# Recognition of an arginine-rich site on a RelE/ParE toxin

An arginine projects from a helix of the target, offering a binder both a positive charge and a long hydrocarbon stem. The target is a type II toxin-antitoxin RelE/ParE family toxin from Paraburkholderia, and the binder was a 94-residue helical miniprotein. All structures and outcomes here were computed, and none was measured experimentally.

Target sequence: MTIVSFACRDTAALFAGRRIPRFVAIEAAAMRKLQQVHAAVTLSFLRVQGRRLEPSNGDLAGSYSIRINGQWRICFDFANGEASQVRIIDYH

Starting binder sequence: SPLLQIKGLLTMFYDLMMDEGDKKAAKRAYKMLKKFLKKYVPKKDAKEIIKALKKILKSDDKKEIKKIFKELAKTTKDNKDKAIAKILEGIVNQ

Structure prediction before any mutation:
């Protein structure tokens, strides 16, 4: 049900409470969204946000993103109540 | 953990109301919050929290919404589980 791995060292450090220069402008919003991902027991928990949660444009089911704002997203894989490969990406 | 799930839903509900202005999504979060609160939180506290969230859903005034959250944090702290009160304070003070 929790975040079990990160694909991005900066995202992991931000979640651990460190200030990350490239994320400074979105620090509070990114932390709030990461906490929501961390709290998710099921994918339906996150689908409450509607279109803000989207399947990634990957070939395989199980990859998702959540909008932080118009520019930034959190990407992750979700299976068996666990979020993995979590990373913040610039998406414009 | 139920407390972590309640924290995530409260944070999501607040963001949907305050940052995004999306009452439809906030209502979905409210429905899920109501289930978790009734199951895991003492009945008196759960009723107070649910009542406040319902009042927030009906409001179009962000100052009023923030005030209701602040008042709920105070009331919950007085009655009860300091963990939920701490969550509410954290949300409002961001």
């Amino acid at each position: 049900m929790t975040i079990v791995s990160f694909a991005c060292r900066d995202t992991a450090a931000l979640f651990a409470g460190r200030r990350i220069p490239r994320f400074v402008a979105i620090e509070a919003a990114a932390m709030r969204k990461l906490q929501q991902v961390h709290a998710a027991v099921t994918l339906s928990f996150l689908r409450v946000q509607g279109r803000r949660l989207e399947p990634s444009n990957g070939d395989l089911a199980g990859s998702y993103s959540i909008r932080i704002n118009g520019q930034w997203r959190i990407c992750f894989d979700f299976a068996n109540g666990e979020a993995s490969q979590v990373r913040i990406i610039d998406y414009h | 953990s139920p407390l972590l799930q309640i924290k995530g839903l409260l944070t999501m509900f607040y963001d949907l109301m305050m940052d995004e202005g999306d009452k439809k999504a906030a209502k979905r979060a409210y429905k899920m919050l109501k289930k978790f609160l009734k199951k895991y939180v003492p009945k008196k506290d759960a009723k107070e929290i649910i009542k406040a969230l319902k009042k927030i859903l009906k409001s179009d005034d962000k100052k009023e919404i923030k005030k209701i959250f602040k008042e709920l944090a105070k009331t919950t702290k007085d009655n009860k589980d300091k963990a939920i009160a701490k969550i509410l304070e954290g949300i409002v003070n961001q």

That arginine, R32, began among the binder's T11, D15, D19 and Q94. Elsewhere, the binder's first helix met a largely nonpolar surface including the target's A39, V41, F45 and V48, while binder E20 and D22 paired with target R52. Each step mutated the best design so far, called the parent, and was compared with it.

## 1. L9K and E20Q

Together, L9K and E20Q gave a predicted loss. In the parent's first helix, L9 had rested on target F45, and E20 had formed salt bridges with target R52 and R67. The variant could not be placed reliably. Either adding charge beside an aromatic ring or removing it beside the arginines could have been responsible.

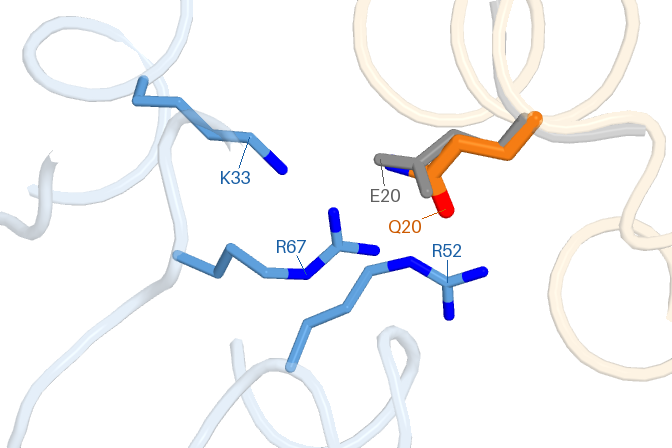
E20Q near target K33, R52 and R67, with the variant laid onto the parent's pose, the old side chain gray, the new one orange and target residues blue. Here and below, any dashes link polar atoms that lie close in one sampled model; the description keeps to bonds found in a majority of the models.

## 2. D22W

A predicted loss followed D22W. This loop aspartate had lain against target R52 and formed a salt bridge with it. Tryptophan, bulky and neutral, cannot supply that pairing, which may be why no dependable pose emerged.

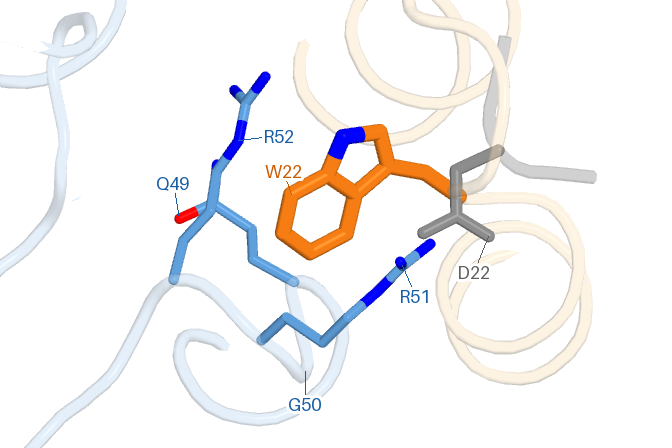
D22W near target Q49, G50, R51 and R52.

## 3. L9Y

L9Y left the prediction essentially unchanged. Tyrosine leaned on target F45 as leucine had. Binder L16 gained contact with target Q49, but binder M32 drew away from target F45 and V48, and binder D15 packed less against target R32. The ring seemed tolerated without advantage, and leucine stayed.

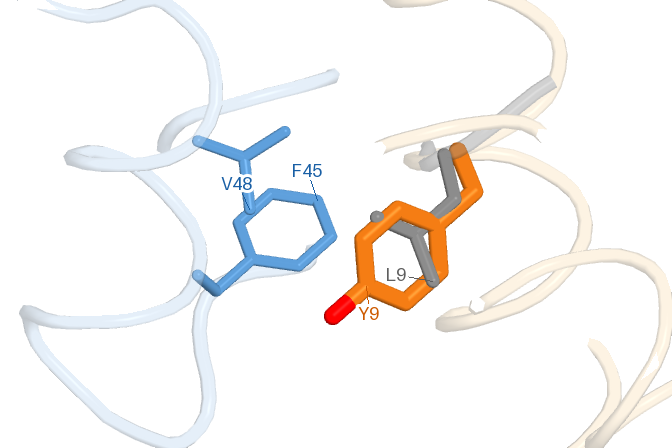
L9Y beside target F45 and V48.

## 4. R28Y

R28Y, in the binder's second helix, brought a predicted loss. The arginine had donated a hydrogen bond to the backbone of target V48. The variant's placement was uncertain, but a rigid tyrosine may have been unable to match arginine's flexible reach.

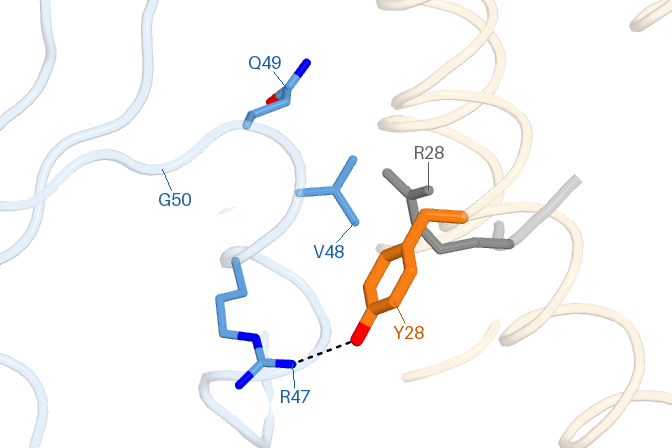
R28Y near target R47, V48, Q49 and G50.

## 5. Q94K

With Q94K, the result was a predicted loss. The binder's C-terminal glutamine had touched and hydrogen-bonded to target R32. No trustworthy pose was found for the lysine variant, whose side chain cannot accept a hydrogen bond and would plausibly repel the arginine.

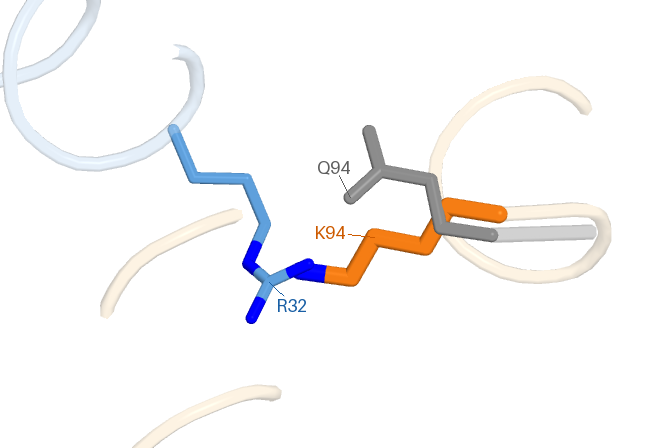
Q94K near target R32, with the variant laid onto the parent's pose.

## 6. T11L

T11L produced a large predicted gain. Threonine in the first helix had contacted target R32; leucine kept that contact and also reached target Q35, although binder M12 lost touch with target Q49. Leucine probably covered the nonpolar stems of these polar residues better, and it also favors helices more than threonine does. This variant became the parent.

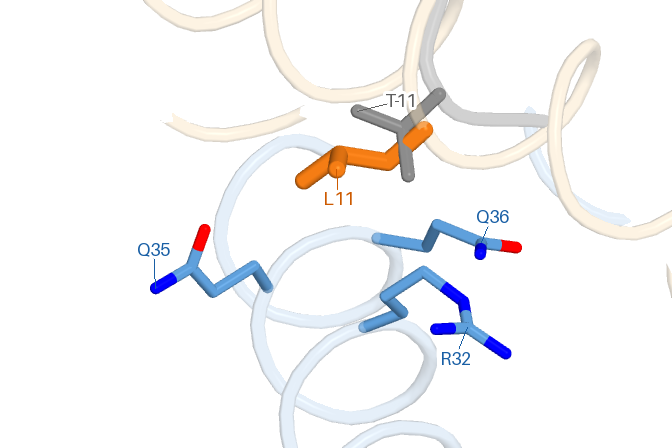
T11L beside target R32, Q35 and Q36.

## 7. D19M

D19M led to a predicted loss. The first-helix aspartate had formed a salt bridge with target R32, which methionine only grazed. Binder L11 and Y14 also lost their packing against that arginine, and binder D15 lost its hydrogen bond to target Q36. The cost may have come from this wider disturbance.

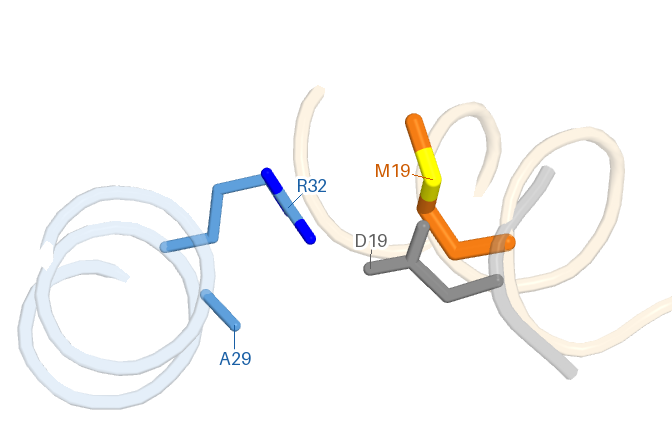
D19M near target A29 and R32.

## 8. Q94D

The outcome of Q94D was a predicted loss. A salt bridge to target R32 replaced the terminal glutamine's hydrogen bond and packing, and binder A25 picked up target Q49. Since both charged replacements fared worse, glutamine's length and neutral amide may have suited this position better than either charge.

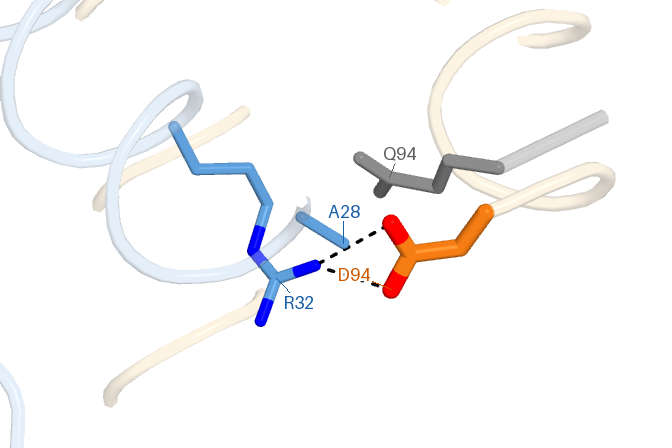
Q94D near target A28 and R32.

## 9. E20D

Shortening a first-helix acid, E20D yielded a predicted gain and was carried forward. Like glutamate, aspartate lay against target R52 and formed salt bridges with target R52 and R67. Binder M12 regained target Q49. The shorter side chain may have let the helix settle better, though the nearly identical contacts leave the cause open.

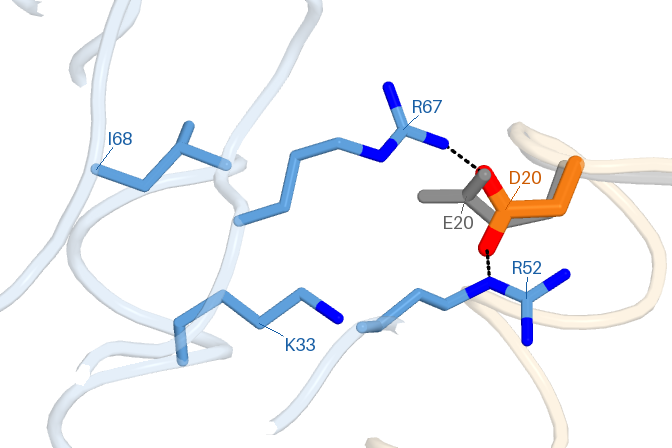
E20D near target K33, R52, R67 and I68.

## 10. L16V

L16V caused a large predicted loss. Leucine had extended from the first helix to target Q49 and R52, whereas valine scarcely reached either. Binder D22 also lost its packing against that arginine. Nonpolar character alone was evidently insufficient, and leucine's length probably mattered.

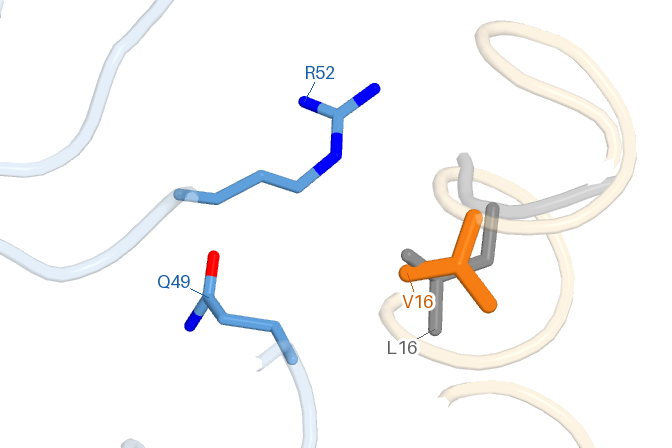
L16V beside target Q49 and R52.

## 11. Y14Q

A predicted loss accompanied Y14Q. In the parent, this first-helix tyrosine lay against target R32, but glutamine made only marginal contact. An aromatic ring offers arginine a broad surface and the possibility of cation–π attraction, which an amide probably could not replace.

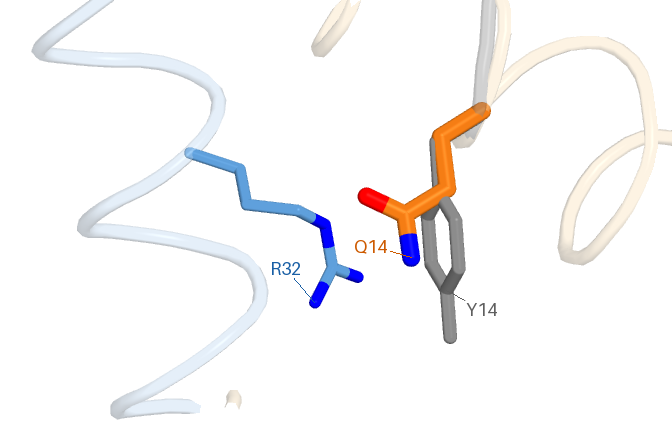
Y14Q beside target R32.

## 12. L4S

For L4S, the predicted loss was large. Near the start of the first helix, leucine had covered target H38 and A39. Serine merely brushed the alanine, suggesting that this end of the interface depended on a substantial nonpolar side chain.

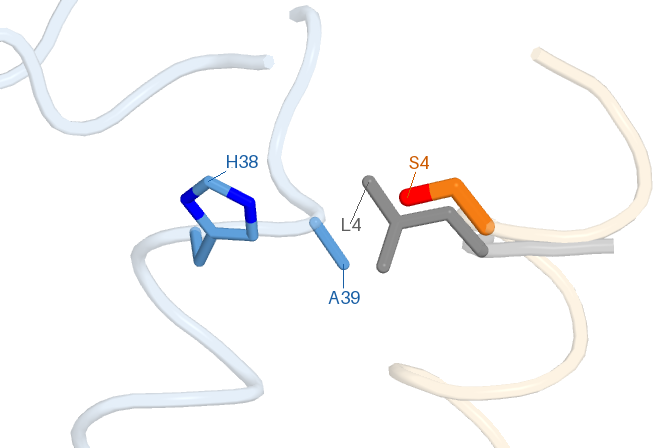
L4S beside target H38 and A39.

## 13. M12S

M12S resulted in a large predicted loss. From the middle of the first helix, methionine had nestled among target Q36, F45, L46, V48 and Q49. Serine kept only Q49, adding a hydrogen bond to its backbone. Binder L11 gained target Q36, binder D20 switched its salt bridge from target R52 to R51, and both binder L16 and D20 stopped packing against R52. The new contacts apparently could not compensate for a vacated hydrophobic core.

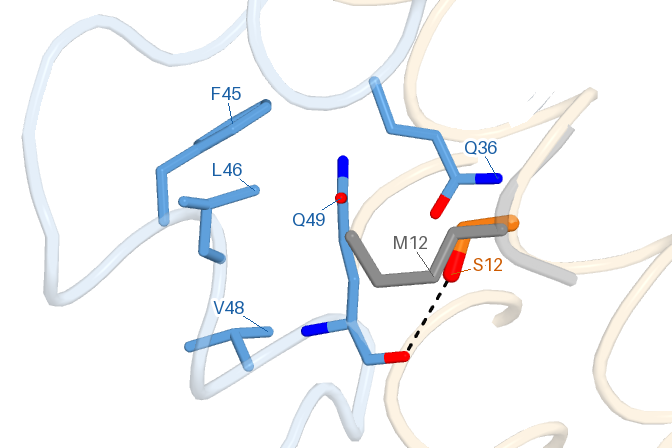
M12S among target Q36, F45, L46, V48 and Q49.

## 14. Y14E and D15N

Combining Y14E with D15N gave a large predicted loss. Both first-helix residues had rested against target R32, and D15 had also formed salt bridges with target R32 and K33 and a hydrogen bond to target Q36. The variant had no reliable pose. Because the ring and the neighboring charge were removed together, their contributions could not be separated.

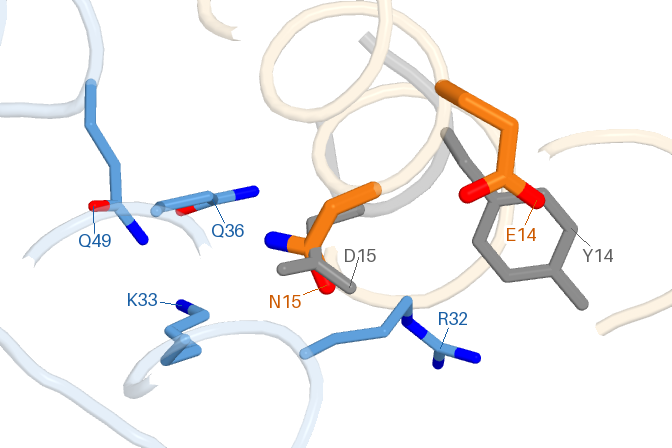
Y14E and D15N near target R32, K33, Q36 and Q49.

## 15. M32L

Little changed in the prediction with M32L. The binder's second-helix methionine had leaned on target V48, which leucine hardly met. That contact appeared to contribute little, and the parent kept methionine.

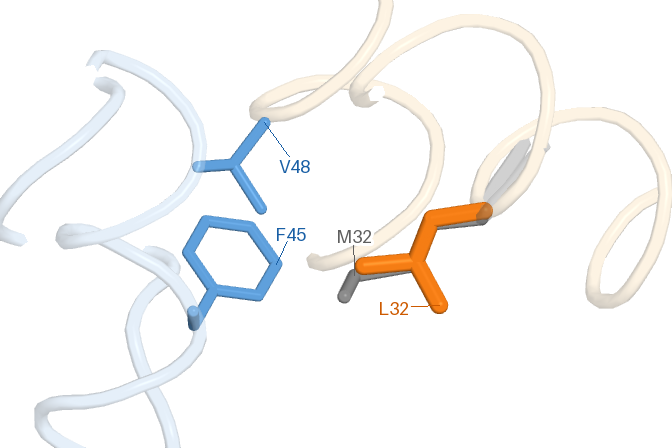
Binder M32L near target F45 and V48.

## 16. D15I

On its own, D15I incurred a large predicted loss. Isoleucine could provide neither aspartate's salt bridges to target R32 and K33 nor its hydrogen bond to target Q36, and the pose became uncertain. Together with step 14, this suggested that position 15 needed a carboxylate.

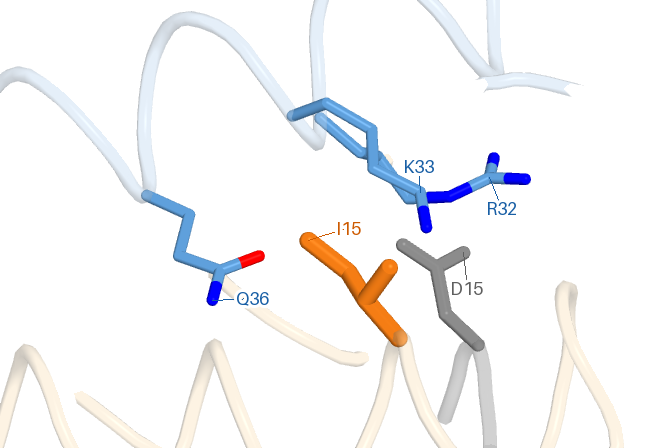
D15I near target R32, K33 and Q36.

## 17. D19V

D19V delivered a predicted gain and entered the parent. Valine gave up the salt bridge to target R32 and made only slight contact with it, while binder D15 lost its pairing with target K33. These contacts do not explain the improvement. Methionine had removed the same charge in an earlier parent, so compact valine may simply have disturbed the arginine's other partners less.

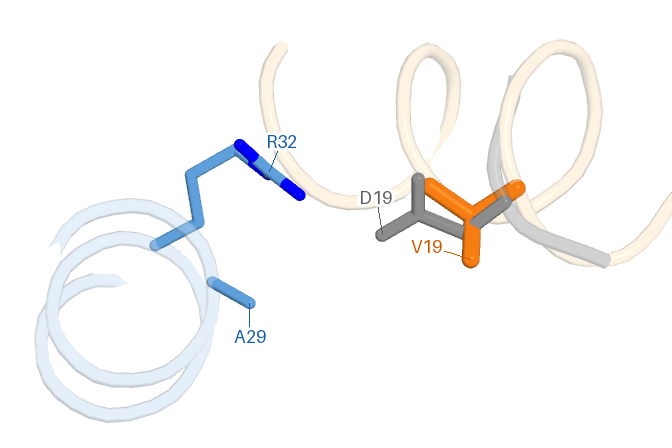
D19V near target A29 and R32.

## 18. K66M and I87T

Paired, K66M and I87T made for a predicted gain, and both were kept. Neither position, in the binder's fourth and fifth helices respectively, touched the target steadily before or after. Binder K7 newly contacted target Q35. Any effect was presumably indirect and could not be assigned to either mutation.

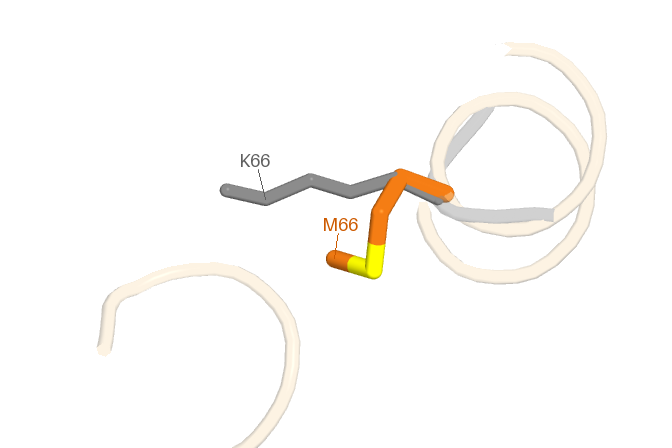
K66M, with no target residue close enough to be drawn.

## What the target asks of a binder

The best design carried T11L, D19V, E20D, K66M and I87T. It showed a large predicted gain over the start, and its interface was modelled with confidence.

Final binder sequence: SPLLQIKGLLLMFYDLMMVDGDKKAAKRAYKMLKKFLKKYVPKKDAKEIIKALKKILKSDDKKEIMKIFKELAKTTKDNKDKAIAKTLEGIVNQ

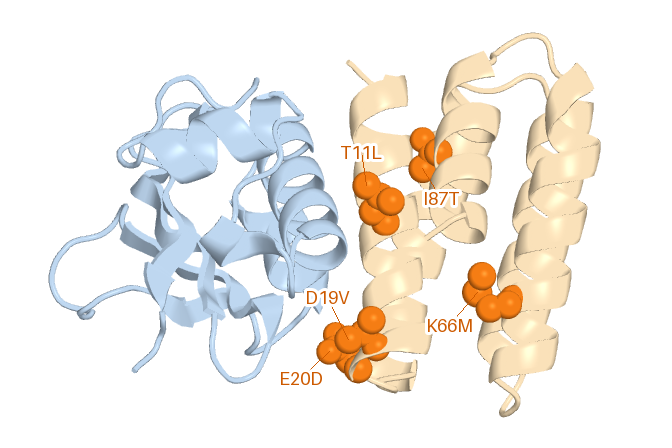
The final complex, with the target pale blue, the binder pale orange and side chains that differ from the start as orange spheres.

The predictions favor a helix bearing long nonpolar side chains: binder L4 against target H38 and A39, M12 amid target F45, L46 and V48, and L16 against target Q49 and R52. Shortening any of these was costly. Binder positions 9 and 32 were more forgiving, tolerating tyrosine and leucine respectively.

Around target R32, the predictions favor a mixture: leucine at binder position 11, an aromatic ring at 14, aspartate at 15 and glutamine at 94. At position 19, valine was preferred to the acid, but methionine was not. Target R52 was best served by binder aspartates at 20 and 22, and the backbone of target V48 by binder R28.

The changes to avoid, on these predictions, are shrinking the nonpolar anchors, removing the acid at binder position 15 or 22, and putting a charged side chain at 94. Even at this positively charged site, a salt bridge was not always worth more than a well-fitted neutral residue.